The target, synaptotagmin: MIKADPYVKIHLMQNGKRLKKKKTTIKKNTLNPYYNESFSFEVPFEQIQKVQVVVTVLDYDKIGKNDAIGKVFVGYNSTGAELRHWSDMLANPRRPIAQWHTLQVEEEVDAMLAVKK

The starting antibody Fv: VH: DVQLQESGPSLVKPSQTLSLTCSVTGDSFIGSLYSWIRKFPGNRLEYMGYVTYFGQTNYNPSLKSRISITRDTSKNQYYLDLNSVTTEDTATYYCANLVFDYWGQGTLVTVSA VL: DIVLTQSPATLSVTPGNSVSLSCRASQSVRTDLHWYQQKSHESPRLLIKYASERMSGIPSRFSGSGSGTDFTLSINSVETEDFGMYFCQQDGSPPFTFGGGTKLEIK

The site centred on a target helix carrying A81, E82, L83, R84, S87, D88 and A91, and the loop from Y76 to G80 leading into it. Target F45, I48 and Q49 formed one flank, and Q99, T102 and Q104 the other. The heavy chain initially covered the F45 flank and much of the helix, while the light chain covered the loop, the start of the helix and the Q104 flank.

Residues are numbered sequentially along each chain, not by an antibody numbering scheme. Every structure and every change in binding described here was computed, not measured.

The first round made the heavy-chain swap T52S in CDR-H2, and versus the starting design it was predicted to bind equally well. Threonine only grazed target Q49, and serine did the same, so the missing methyl group seemed to have contributed little. Elsewhere, light-chain D91 gained packing against target G80. The starting design was retained.

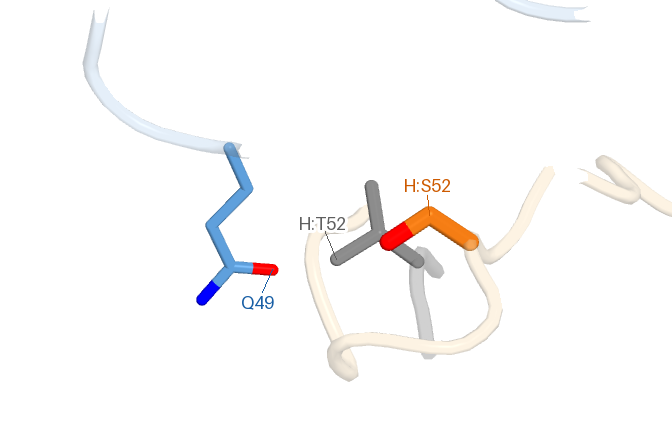
Heavy-chain T52S beside target Q49, with the old side chain in gray, the new one in orange and target residues in blue. Here and below, any dashes link polar atoms that lie close in one sampled model; a bond that most other predictions lack is treated as absent in the text.

In round two, the predicted effect of light-chain D32L on binding was strongly negative. This CDR-L1 aspartate had rested against target G80 and hydrogen-bonded to the backbone of A81, despite lying near the like charge of E82. Leucine removed that charge but could not make the hydrogen bond. The variant could not be placed reliably on the target, so the cause remained uncertain, and it was dropped.

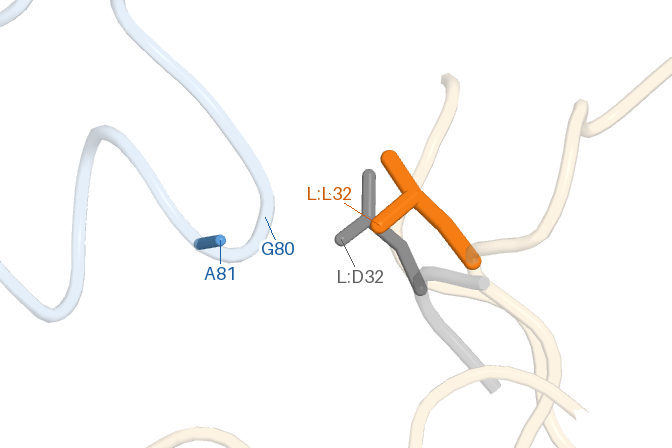
Light-chain D32L with target G80 and A81.

Round three tried light-chain R30E, also in CDR-L1, and the prediction was a far worse binder. Arginine had formed a salt bridge with target E82 and hydrogen bonds to Q104 and the backbone of T102. No dependable pose emerged for the variant. Glutamate is shorter, negative and unable to donate those bonds, so it plausibly turned attraction into repulsion. Arginine stayed.

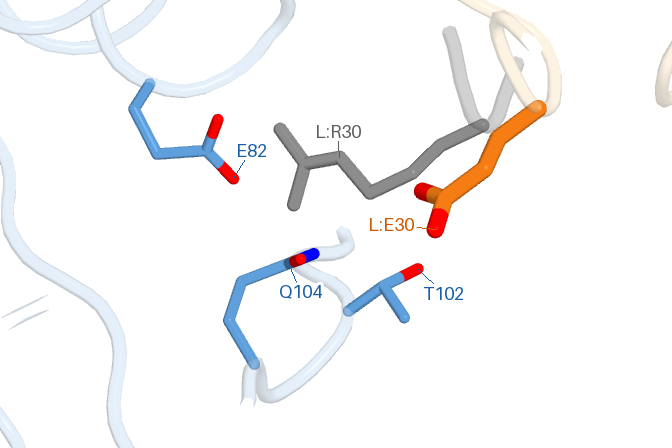
Light-chain R30E with target E82, T102 and Q104.

Introducing light-chain P94R in round four was predicted to raise binding to the target. The CDR-L3 proline had simply leaned on target T79. Arginine kept that contact and added a hydrogen bond to the backbone of target S78, while light-chain F96 gained packing against target L83. Exposed loops often offer free backbone carbonyls, and a long hydrogen-bond donor probably took advantage of one here. This became the best design so far.

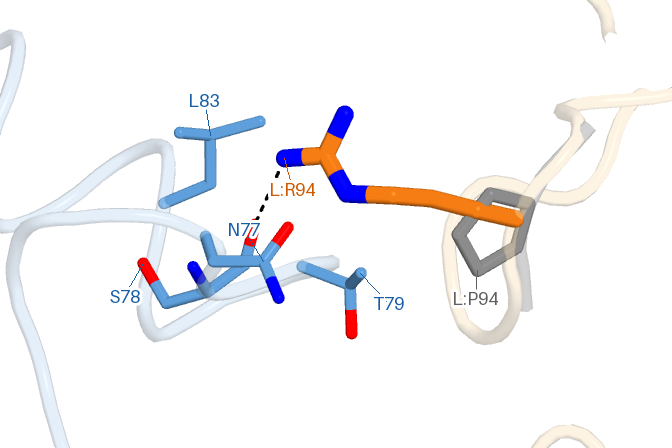
Light-chain P94R with target N77, S78, T79 and L83.

Versus that design, heavy-chain S28G in round five was computed to bind about equally well. Neither serine nor glycine held a lasting contact with the target from this CDR-H1 position. Heavy-chain S32 gained a hydrogen bond to the backbone of target S87, and heavy-chain F100 settled against target D88, but these extra contacts brought no clear benefit. The swap was not kept.

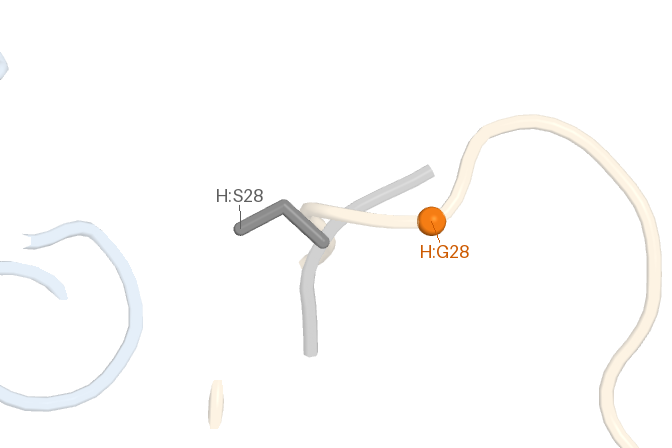
Heavy-chain S28G, with the old binder laid onto the new pose and no target residue near enough to be drawn.

In round six, the modelled effect of heavy-chain F54N was neutral. The CDR-H2 phenylalanine had lain across target F45, I48 and Q49, whereas asparagine reached only Q49. Taking an aromatic ring off a hydrophobic patch often carries a cost, so the result suggested that this ring contributed less than its contacts implied. With nothing gained, phenylalanine remained.

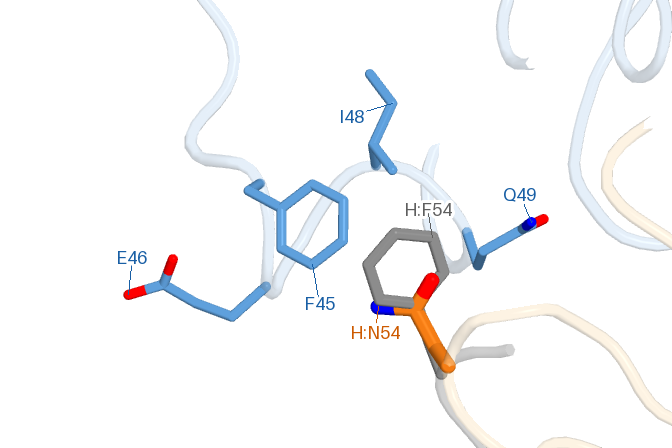
Heavy-chain F54N with target F45, E46, I48 and Q49.

Round seven brought light-chain D32Y, predicted to be a neutral change. Tyrosine packed along target G80, A81 and E82, and exchanged aspartate's hydrogen bond to the A81 backbone for one to E82. It also removed the pairing of like charges. Those gains may have roughly balanced the lost backbone bond, and aspartate was retained.

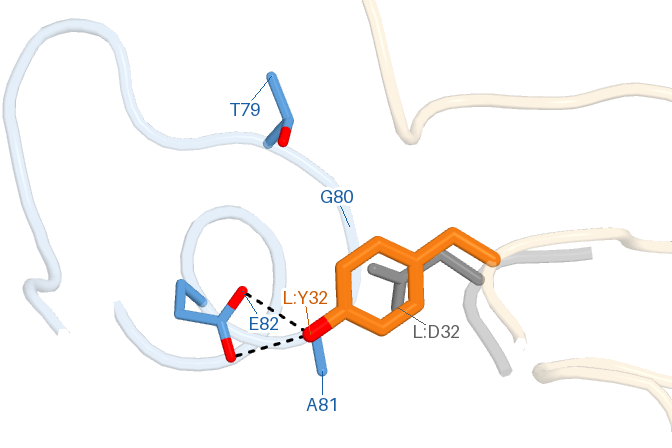
Light-chain D32Y with target T79, G80, A81 and E82.

Introducing heavy-chain F54H in round eight left predicted binding intact. Like asparagine, histidine kept the contact with target Q49 and gave up the packing against F45 and I48. That such differently shaped side chains behaved alike supported the inference that this position did not need a large hydrophobic group. The best design so far was unchanged.

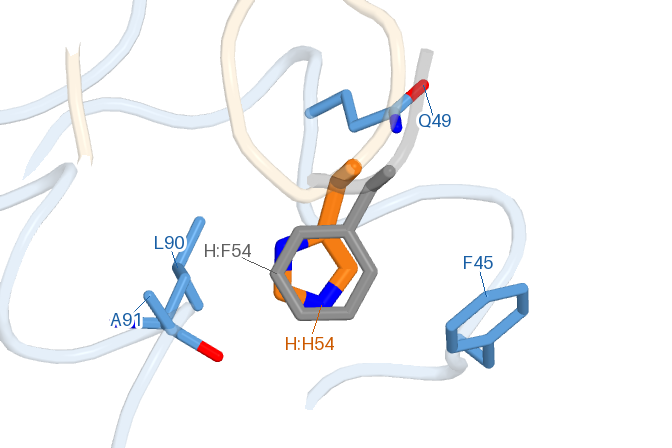
Heavy-chain F54H with target F45, Q49, L90 and A91, the old binder laid onto the new pose.

Versus the best design so far, light-chain D91S in round nine was predicted to bind worse. This CDR-L3 position kept its backbone-to-backbone hydrogen bond with target G80, but serine lost aspartate's packing against that glycine. The swap also removed a negative charge in the neighbourhood of target R84. Either loss could have mattered, and serine was set aside.

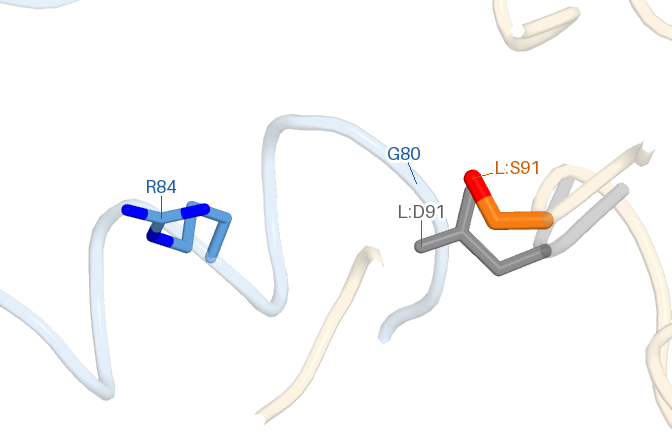
Light-chain D91S with target G80 and R84.

In round ten, the computed effect of light-chain D91K was strongly negative. Aspartate had fitted closely against target G80, while the lysine variant gave no trustworthy pose to inspect. A long, positive side chain may have crowded the loop or repelled target R84. The order of preference, acidic over neutral over basic, was consistent with a role for charge. Aspartate stayed.

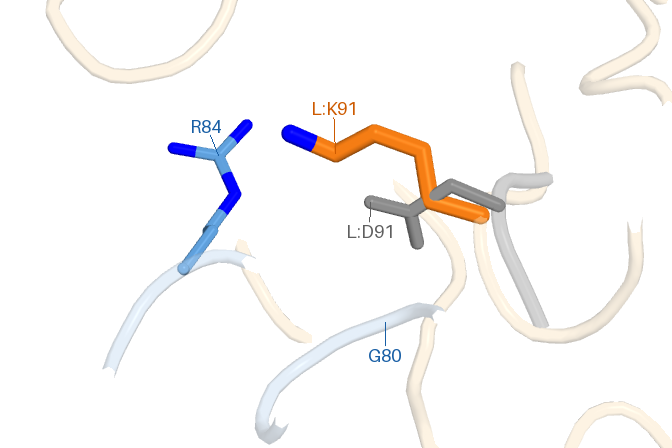
Light-chain D91K with target G80 and R84, the variant laid onto the earlier design's pose.

Round eleven tried heavy-chain F100R in CDR-H3, and the prediction was a better binder. Phenylalanine had made no consistent contact with the target. Arginine brushed target D88 and A91, and light-chain H34 gained packing against target R84. A positive charge near D88 may have helped, although such light contact did not fully explain the gain. The swap was carried forward alongside light-chain P94R.

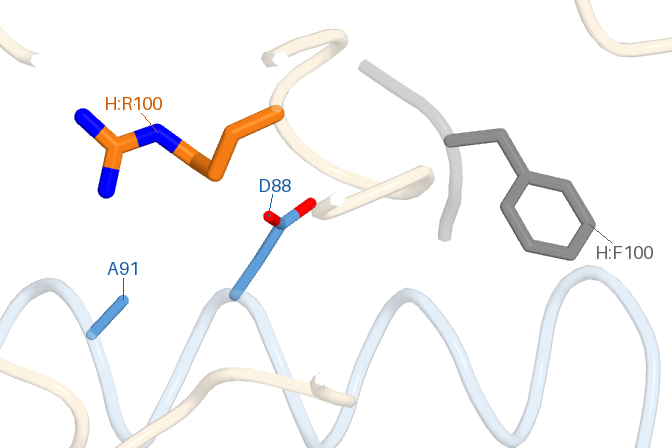
Heavy-chain F100R with target D88 and A91, the old binder laid onto the new pose.

Introducing light-chain D32L into this updated design in round twelve was predicted to lower binding. This time there was a pose to examine: leucine lay against target G80 and A81 without the backbone hydrogen bond. Light-chain R30 also lost its salt bridge to target E82, and heavy-chain Y53 its contact with target F45. Since tyrosine had been tolerated, the lack of a hydrogen-bonding group seemed a likelier cause than bulk or lost charge. Leucine was again discarded.

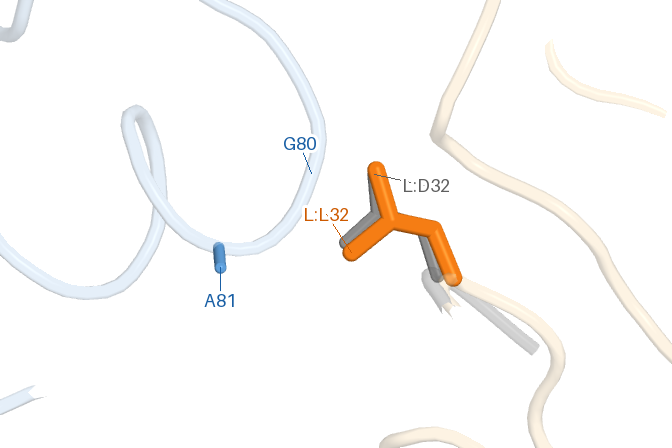
Light-chain D32L beside target G80 and A81.

Versus the best design so far, light-chain Y50F in round thirteen was modelled as binding equally well. The CDR-L2 tyrosine had touched target A81, R84 and Q99. Phenylalanine, which lacks only the hydroxyl, kept A81 and R84 but no longer reached Q99. The hydroxyl therefore appeared dispensable, though removing it offered no advantage and the swap was not adopted.

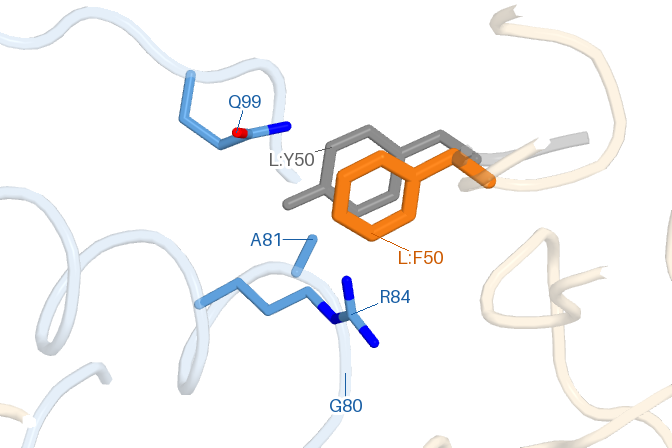
Light-chain Y50F with target G80, A81, R84 and Q99.

In round fourteen, the predicted effect of heavy-chain L33R was strongly negative. The CDR-H1 leucine had sat against target L83. Arginine kept that contact and hydrogen-bonded to target S87, but heavy-chain G31 lost its backbone hydrogen bond to the same serine. New contacts from heavy-chain V99 to target D88, heavy-chain R100 to target N92 and light-chain R30 to target Q104 did not compensate. Burying a charge beside a hydrophobic residue probably cost more than these returned, and the swap was rejected.

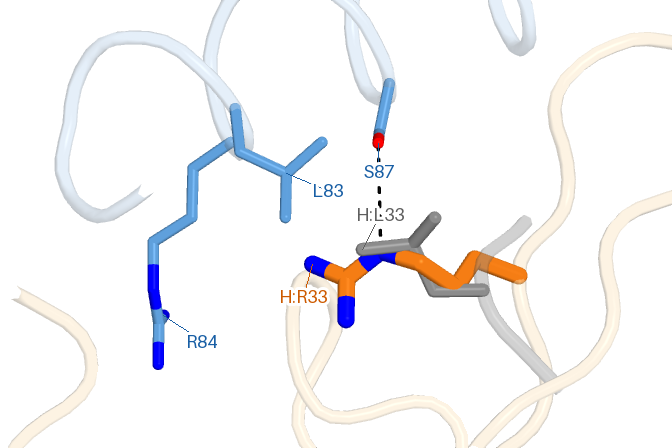
Heavy-chain L33R with target L83, R84 and S87.

Round fifteen tested heavy-chain L33K, computed to be a far worse binder. In place of leucine's contact with target L83, there was no reliable pose at all. Lysine and arginine are both long and charged, so their shared outcome pointed to a spot suited to a compact, nonpolar side chain. Leucine stayed.

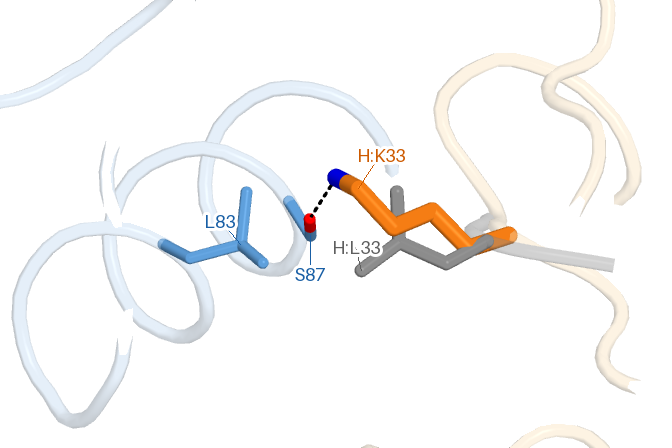
Heavy-chain L33K with target L83 and S87.

Introducing light-chain Y50E in round sixteen left modelled binding about where it was. Glutamate traded tyrosine's packing against target A81, R84 and Q99 for a hydrogen bond to Q99, and light-chain F96 lost contact with target T79. The new bond may have offset the losses, or the ring may have contributed little to begin with. The swap was not carried forward.

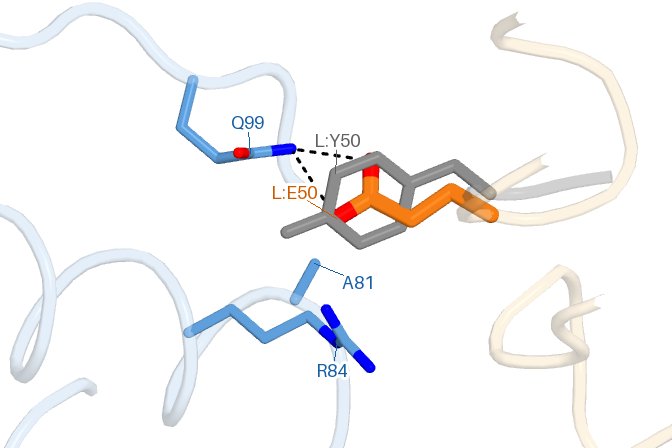
Light-chain Y50E with target A81, R84 and Q99.

Versus the best design so far, heavy-chain R100K in round seventeen was predicted to bind equally well. Lysine skimmed target D88 and A91 much as arginine had, and just reached N92 too. This suggested that a flexible, positive side chain mattered more here than arginine's particular hydrogen-bonding geometry. Arginine was retained.

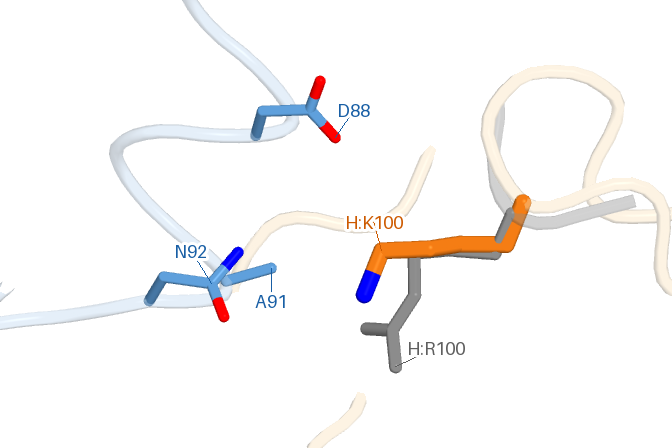
Heavy-chain R100K with target D88, A91 and N92.

In round eighteen, the computed effect of light-chain Y50L on binding was positive. Leucine kept the packing against target A81 but gave up R84 and Q99, and light-chain F96 lost its contact with target T79. These losses did not explain the improvement. One possibility was that a smaller nonpolar side chain fitted beside A81 more comfortably than either aromatic ring or the charged glutamate. The swap was kept.

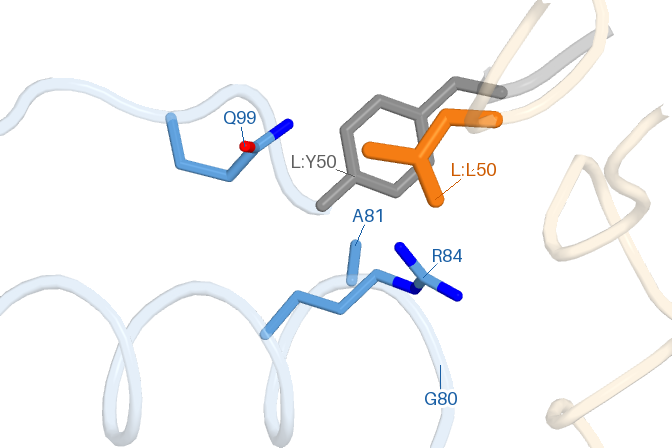
Light-chain Y50L with target G80, A81, R84 and Q99.

The best design overall combined light-chain P94R, heavy-chain F100R and light-chain Y50L, and was predicted to bind far better than the start.

Its sequence: VH: DVQLQESGPSLVKPSQTLSLTCSVTGDSFIGSLYSWIRKFPGNRLEYMGYVTYFGQTNYNPSLKSRISITRDTSKNQYYLDLNSVTTEDTATYYCANLVRDYWGQGTLVTVSA VL: DIVLTQSPATLSVTPGNSVSLSCRASQSVRTDLHWYQQKSHESPRLLIKLASERMSGIPSRFSGSGSGTDFTLSINSVETEDFGMYFCQQDGSRPFTFGGGTKLEIK

In its confidently modelled interface, light-chain R94 hydrogen-bonded to target N77 as well as the S78 backbone, and heavy-chain R100 rested on target A91. Target R84, originally paired with heavy-chain D101, now formed a salt bridge with light-chain D91 and a hydrogen bond with light-chain H34.

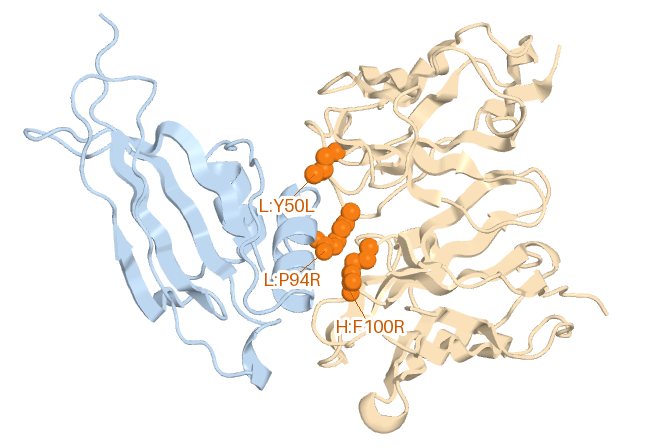
The whole final complex, with the target in pale blue, the binder in pale orange and the side chains that differ from the start as orange spheres.

Taken together, the predictions favored an interface carried by a nonpolar heavy-chain L33 against target L83, a positive light-chain R30 reaching target E82, T102 and Q104, and an acidic light-chain D91 beside target G80 and R84. At light-chain position 32, they favored a side chain able to hydrogen-bond at the start of the target helix, whether aspartate or tyrosine. Around that core, they rewarded arginine at light-chain position 94 for the target's N77 to T79 loop, either arginine or lysine at heavy-chain position 100 near target D88, and leucine at light-chain position 50 against target A81. Heavy-chain positions 28, 52 and 54 tolerated the swaps tried without benefiting from them. The changes to avoid, by these predictions, were a long positive side chain at heavy-chain position 33, a reversed charge at light-chain position 30, leucine at light-chain position 32, and loss or reversal of the negative charge at light-chain position 91.